# Substitutions in a minibinder against the chaperone NapD

The target was the chaperone NapD from an unclassified Nitrospirota: MDISGVLAQVKPEKEKDVLQALRGMAGVEVHEVLPGGKVVLTIDTDTPDDAHDIAAAIRRLPGVLSTDLAFHYFDGDQDGLIDPALVDAFVENERG

The starting minibinder was: QFFFFNGGGKLLFVYYQVDGDSRAVEIDVDGLSDDELEEEFEEVLRDLSASTKDPDDVRIFYLFFRIFLRKRNR

A model of the two together, with the target as the first chain:
């Protein structure tokens, strides 16, 4: 189980359209919408590749200016290595 | 790939920026109480509060902390 906390910055004039699209995306939950088009959301997935794919789909929505990863939670028995540099690259792409 | 995990654990990675520099904090949350988690998160909030010019940043990270607690306790 993976949970990603994501802040999406959205053009204010596209906010309604973006929120409608987000409601149609499996695993995506909008928790708050703050002034200036700031959308606080989570992505709940069974696999890490699914979280990456969903985040990319959110970035492609018309009106989404950026997504920033605020947290990522991993809960599982599966072995592997967490690479903070890959996570930082995800965050740094949000400046573009 | 944007994560490893280190074999049999519950890990929370928290991401924020200080003066334009990206920061990542790894927290092993297995066995931590809500109060102990709050202490760990307060260090992040304190660091963010000292570096940010937008008060919404602190509010937003506090919201994410509350969301995480809700989801962890399910």
């Amino acid at each position: 189980m993976d949970i990603s906390g994501v802040l999406a910055q959205v053009k204010p004039e596209k906010e309604k359209d973006v929120l409608q699209a987000l409601r149609g995306m499996a695993g995506v939950e909008v928790h708050e919408v703050l002034p200036g088009g700031k959308v606080v959301l989570t992505i709940d997935t069974d696999t890490p590749d699914d979280a990456h794919d969903i985040a990319a789909a959110i970035r492609r929505l018309p009106g989404v200016l950026s997504t920033d990863l605020a947290f990522h939670y991993f809960d599982g028995d599966q072995d592997g290595l967490i690479d903070p540099a890959l996570v930082d690259a995800f965050v740094e792409n949000e400046r573009g | 790939q944007f994560f490893f995990f280190n074999g049999g654990g519950k890990l929370l990675f928290v991401y924020y920026q200080v003066d334009g520099d990206s920061r990542a904090v790894e927290i092993d949350v297995d066995g931590l109480s809500d109060d102990e988690l709050e202490e760990e998160f307060e260090e992040v909030l304190r660091d963010l509060s000292a570096s940010t010019k937008d008060p919404d940043d602190v509010r937003i990270f506090y919201l994410f902390f509350r969301i995480f607690l809700r989801k962890r306790n399910r």

All structures and binding outcomes here were predicted by computation, and none was measured.

## The second helix and the loops

With L11F+I67L, predicted affinity fell relative to the reference (the best design so far, here the starting one). Binder L11 had made a backbone hydrogen bond with target F74, which F11 lost. L67 kept target H31 and added F71, but the binder shifted and its K10 left target Y73 and D75. Either substitution could have been responsible.

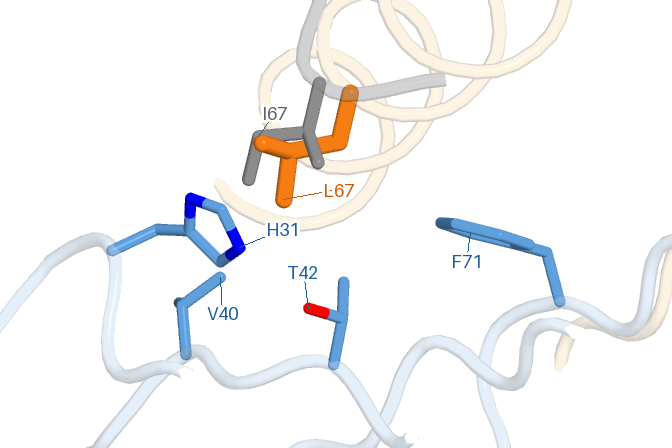
I67L near target H31, V40, T42 and F71, with the old side chain gray, the new one orange and target residues blue. Dashes in these pictures mark polar contacts in a single prediction; the description keeps to bonds found in a majority of the models.

V29H+F64Y was predicted to destabilize the complex. Binder F64 had rested against target G5, V6, L7, V40, A70 and F71, a nonpolar patch. Y64 hydrogen-bonded to the backbone of target V6 and L41 but lost L7, while binder position 29 let go of target Y73. The new bonds may not have repaid the cost of burying a hydroxyl.

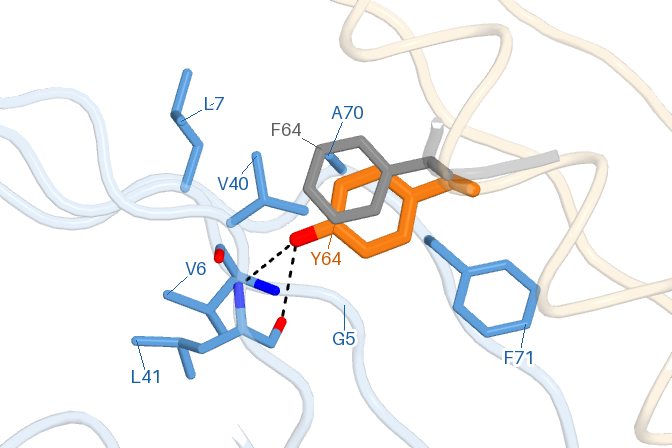
F64Y among target V6, L7, V40, L41 and F71.

Predicted binding was reduced by F5W+Q17A+V29L. In a shifted pose, binder position 5 left target D79 and G80 for F71 and the backbone of H72, and binder L11 lost its bond to target F74. L29 did not keep the contact with target Y73, and position 17 had no stable partner before or after.

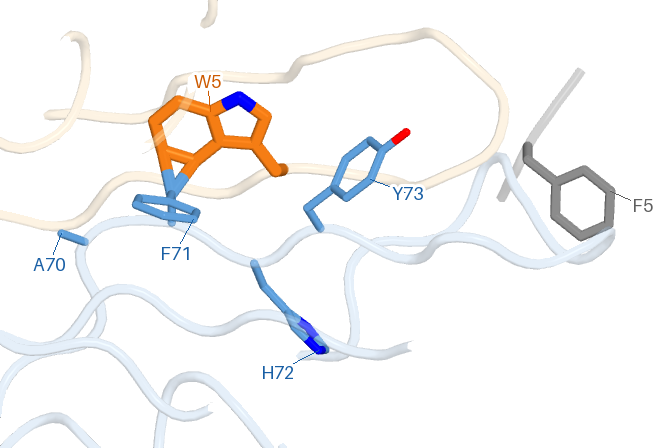
F5W near target F71, H72 and Y73, with the old binder overlaid on the new pose.

The candidate L12Y+S22R+F64T lowered predicted affinity. Of the target's nonpolar patch, the small T64 reached only A70 and F71, and Y12 lost the leucine's contacts with target F71 and Y73. R22 found target F90 and the backbone of A89, apparently too little compensation.

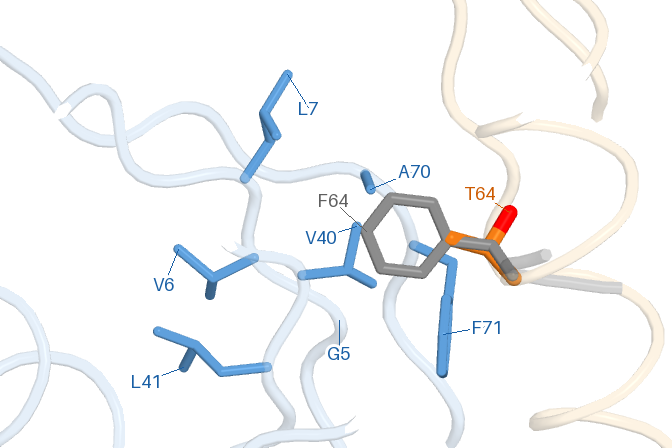
F64T with target G5, L7, V40, A70 and F71.

F64W alone was predicted to destabilize the complex. Tryptophan touched the same target residues as phenylalanine, but the binder moved, separating its L11 from target F74 and its L12 from target Y73. The larger ring probably fitted only at the expense of the binder's first strand.

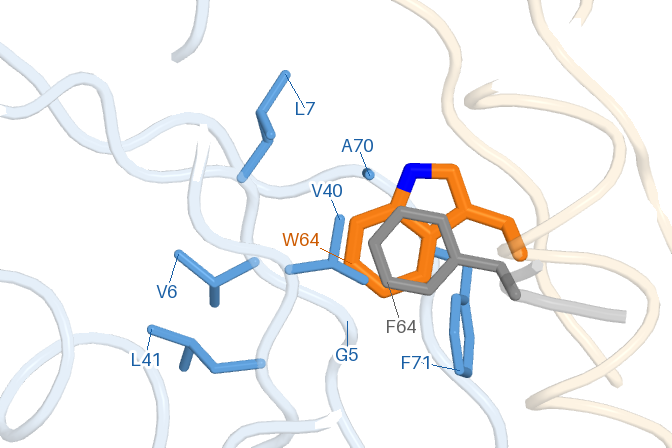
F64W with target V6, L7, V40, A70 and F71.

F5L+F68W left predicted binding essentially unchanged and was not kept. Binder position 5 traded target D79 and G80 for H72, F74, I82 and L86, while W68 held target F71 and Y73 as F68 had. The pose changed, and contacts lost by binder F4 and K10 may have cancelled the gains.

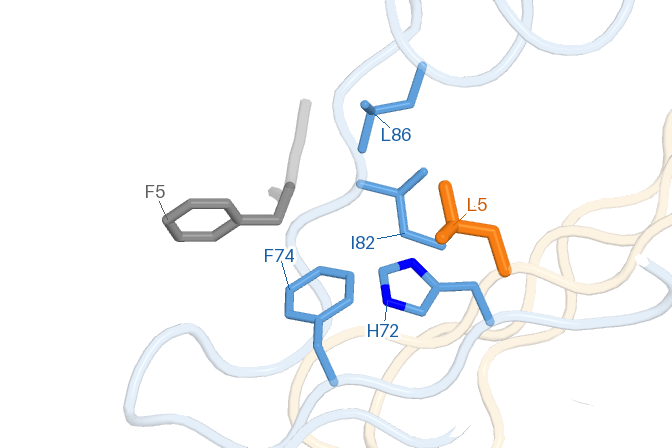
F5L near target H72, F74, I82 and L86, with the old binder overlaid on the new pose.

## The paired strand and the helix face

Y15I made little difference to predicted affinity, so the reference stayed. Isoleucine preserved the backbone hydrogen bond to target A70 and the contacts with L69 and A70, while giving up F71 and V91. That suggested the strand pairing mattered more here than the tyrosine's reach.

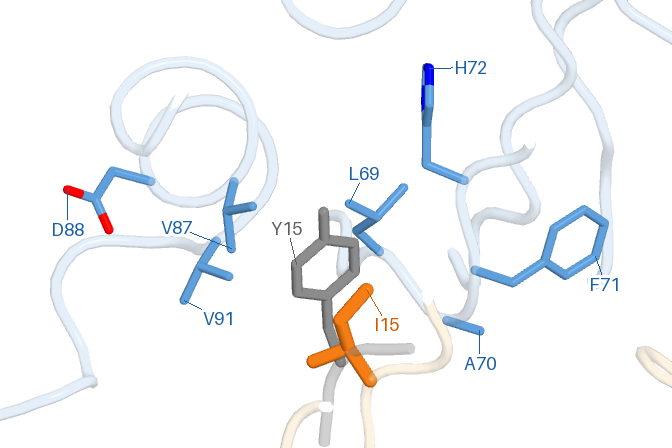
Y15I beside target L69, A70, F71 and V91.

Predicted affinity fell with F4L+F13A+D54F. Binder position 13 lost target F74 and its backbone bond to H72, and position 4 moved from target I82 to A70 and F71. The uncharged F54 could not replace the salt bridge from D54 to target K38. Any of these changes might have contributed.

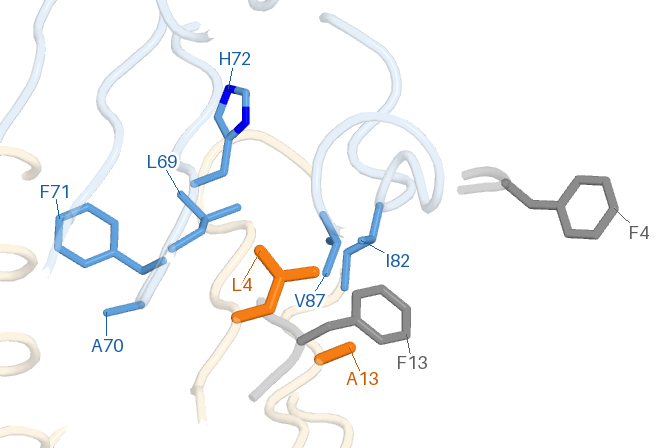
F4L and F13A near target A70, F71, H72 and I82, with the old binder overlaid on the new pose.

On its own, I67T reduced predicted binding. Threonine still met target H31, but the pose shifted and binder K10 came away from target Y73 and D75. A smaller, more polar side chain perhaps seated the helix less well.

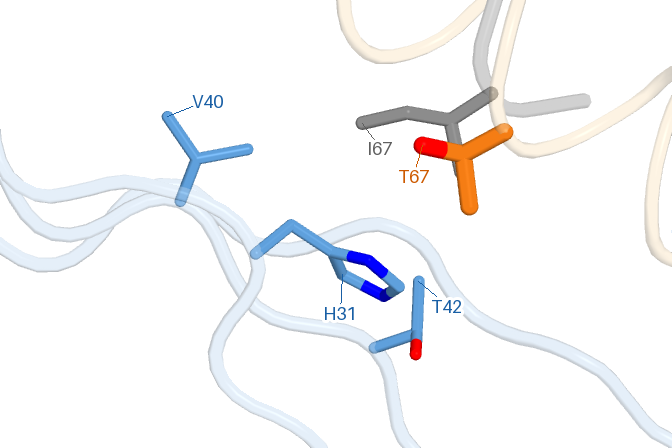
I67T beside target H31, V40 and T42.

D21H+F64S was predicted to destabilize the complex severely. Serine retained only F71 of the target's nonpolar patch, and the binder's N-terminal loop rearranged. D21 had merely grazed target R95, and H21 had no lasting contact, so the missing ring at 64 was the likelier cause.

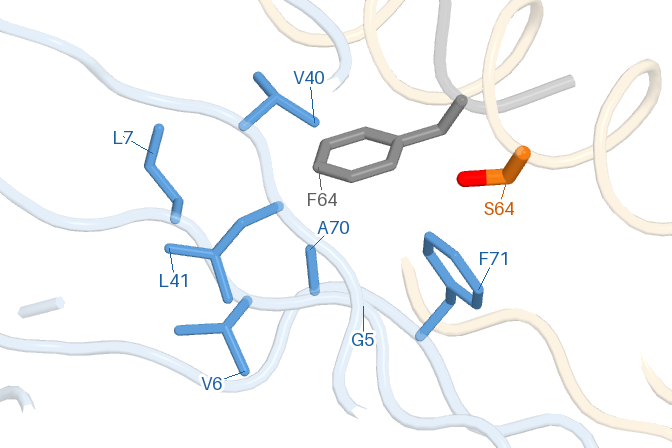
F64S with target G5, V6, L7, V40 and F71.

For K10Y+Q17M, predicted affinity dropped. Y10 kept target Y73 and D75 and added G76, position 17 stayed out of contact, and binder F5 lost target D79. These contacts did not clearly explain the result, though removing a positive charge beside target D75 may have mattered.

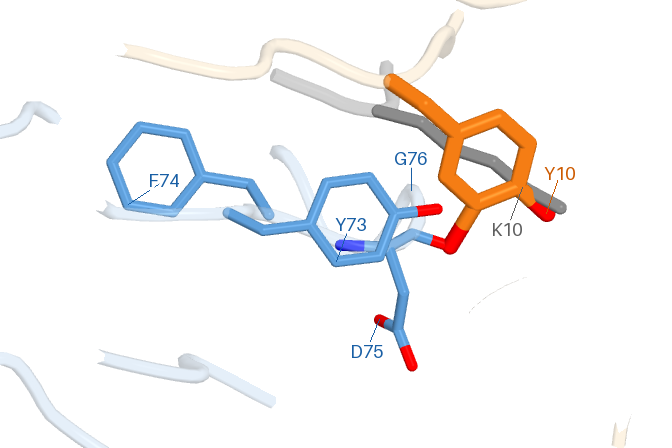
K10Y alongside target Y73, F74, D75 and G76.

Predicted binding held about level with F5L+D56Y, and the starting design remained the reference. Binder position 56 exchanged its salt bridge with target K38 for contact with P35, while L5 only brushed target G80 and I82. The salt bridge and the F5 ring both seemed replaceable.

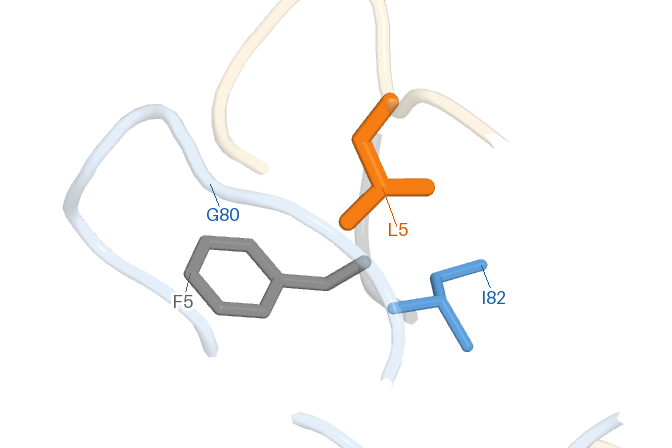
F5L near target G80 and I82, with the old binder overlaid on the new pose.

F13V+Y15F raised predicted affinity and became the reference. Both positions kept their backbone bonds, to target H72 and A70 respectively. V13 held target F74 but released I82, and F15 touched target V87 in place of V91. Binder L11 also gained side-chain contact with target F74, and binder Q1 with target P84. Valine's preference for strands or the removal of a hydroxyl from nonpolar surroundings could have helped, but neither substitution was tried alone.

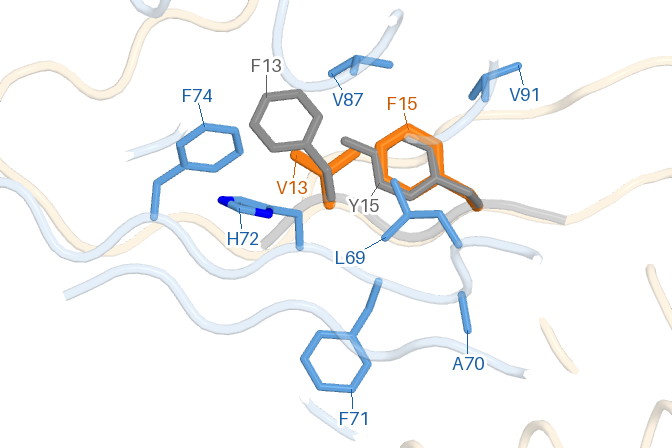
F13V and Y15F along target L69, A70, F71, H72, F74 and V87.

## Along the second helix and the N-terminal segment

Predicted affinity fell sharply with N6V+F64V+R70H. V64 reached only A70 and F71 of the target patch, suggesting that being nonpolar was not enough without the ring's size. H70 lost the arginine's hydrogen bond to target H31. V6 settled against target F74 and I82, where N6 had made only glancing contacts, but the binder shifted and its K10 lost a salt bridge to target D75.

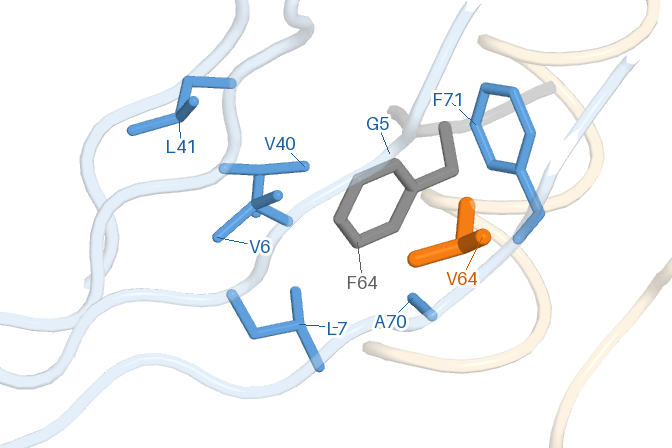
F64V with target G5, L7, V40, A70 and F71.

F61L was predicted to stabilize the complex and was carried forward. Both side chains only skimmed target A70, and binder K71 lost its contact with target T42, so the contacts did not account for the gain. Leucine may have fitted better within the binder itself.

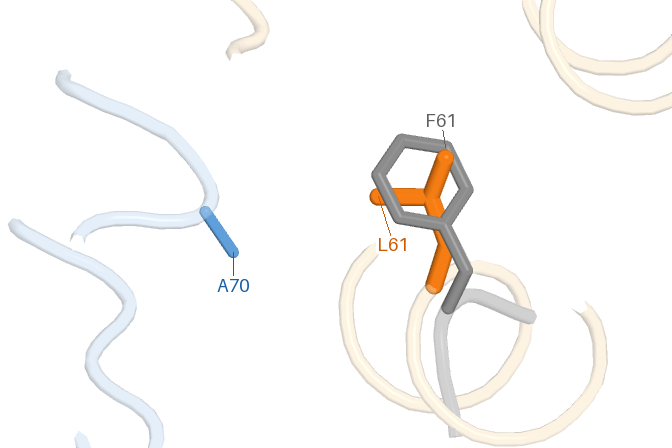
F61L near target A70.

The candidate F2V+F3L+I67V greatly reduced predicted binding. Binder position 3 moved from target L81 to L69, A70 and F90, position 2 swapped a faint contact with target I82 for one with A70, and position 67 left target H31 for T42 and F71. New salt bridges formed to target K38 and E32, but binder G9 and K10 lost their hold on target Y73, D75 and G76.

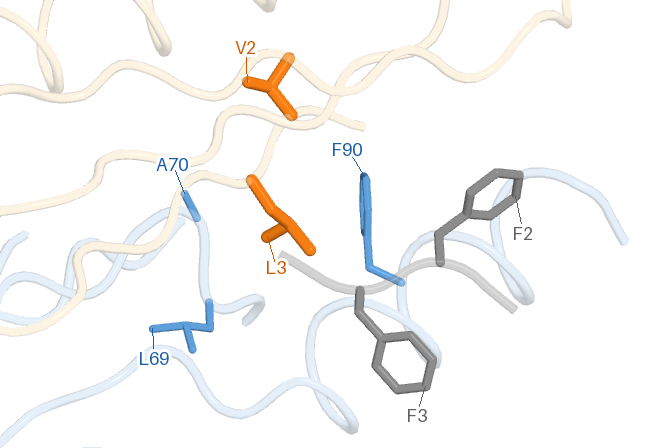
F2V and F3L near target L69, A70 and F90, with the old binder overlaid on the new pose.

With I60M, predicted affinity fell steeply. Methionine touched target L7 and L34 just as isoleucine had, yet the pose changed and binder G9 and K10 again lost their links to target Y73, D75 and G76. The rigid, branched isoleucine may have positioned the helix in a way the flexible methionine could not.

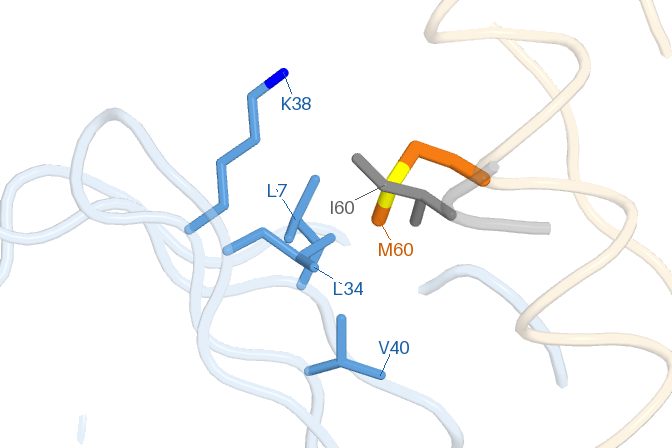
I60M among target L7, L34, K38 and V40.

Predicted binding improved with F3N+L11V+F68Y, which became the reference. V11 kept the backbone bond to target F74 without the leucine's side-chain contact, Y68 stayed on target F71 and Y73, and N3 loosened the contact with target L81. Binder G9 lost its bond to target G76, but salt bridges appeared from binder K10 to target D77 and from binder R74 to target E29. These may have supplied the gain, which could not be assigned to any one substitution.

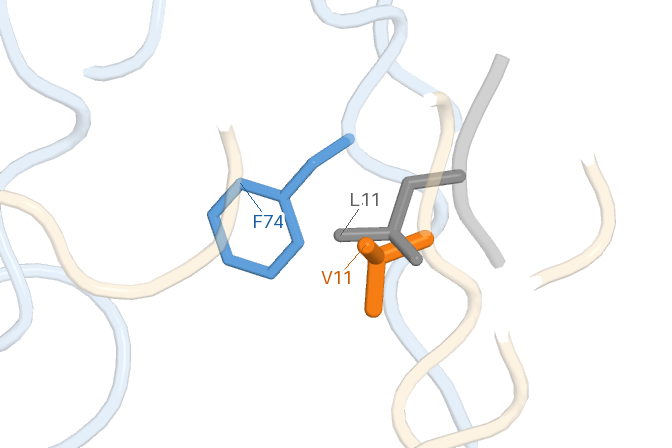
L11V beside target F74.

## The interface as a whole

The best design carried F3N+L11V+F13V+Y15F+F61L+F68Y, and its predicted binding was far better than that of the starting design, with a confidently modelled interface: QFNFFNGGGKVLVVFYQVDGDSRAVEIDVDGLSDDELEEEFEEVLRDLSASTKDPDDVRILYLFFRIYLRKRNR

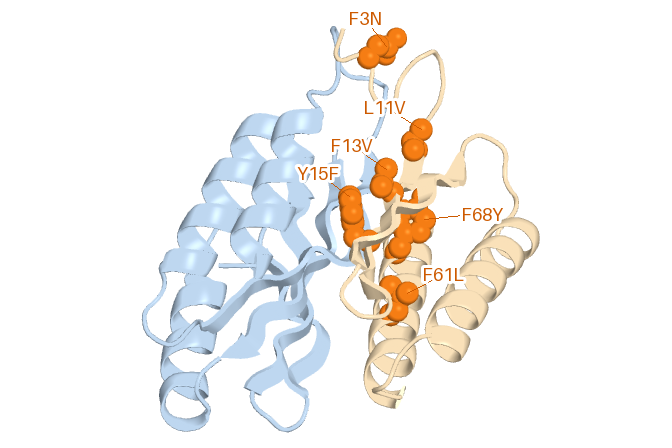
The final complex, with the target pale blue, the binder pale orange and the side chains that differ from the start as orange spheres.

The predictions favored a binder strand whose positions 11, 13 and 15 paired with the backbone of target F74, H72 and A70. Valine, valine and phenylalanine served well there, with binder L12 against target F71 and Y73. Just before the strand, they favored lysine at 10, next to target Y73, D75 and D77. Many poorer candidates lost its contacts when the pose shifted.

On the binder's helix, the preference was for phenylalanine at 64 on the target's nonpolar patch, isoleucine at 60 against target L7 and L34, and isoleucine at 67 against target H31. Leucine suited position 61, and an aromatic ring at 68 covered target F71 and Y73. Binder K71 and R74 supplied positive charge near the target's acidic E29, with K71 also reaching target D44.

The main thing to avoid was disturbing that helix face. Every candidate that made position 64 smaller, larger or more polar, or replaced the isoleucine at 60 or 67, had lower predicted affinity, even when the new side chain touched the same target residues as the old one.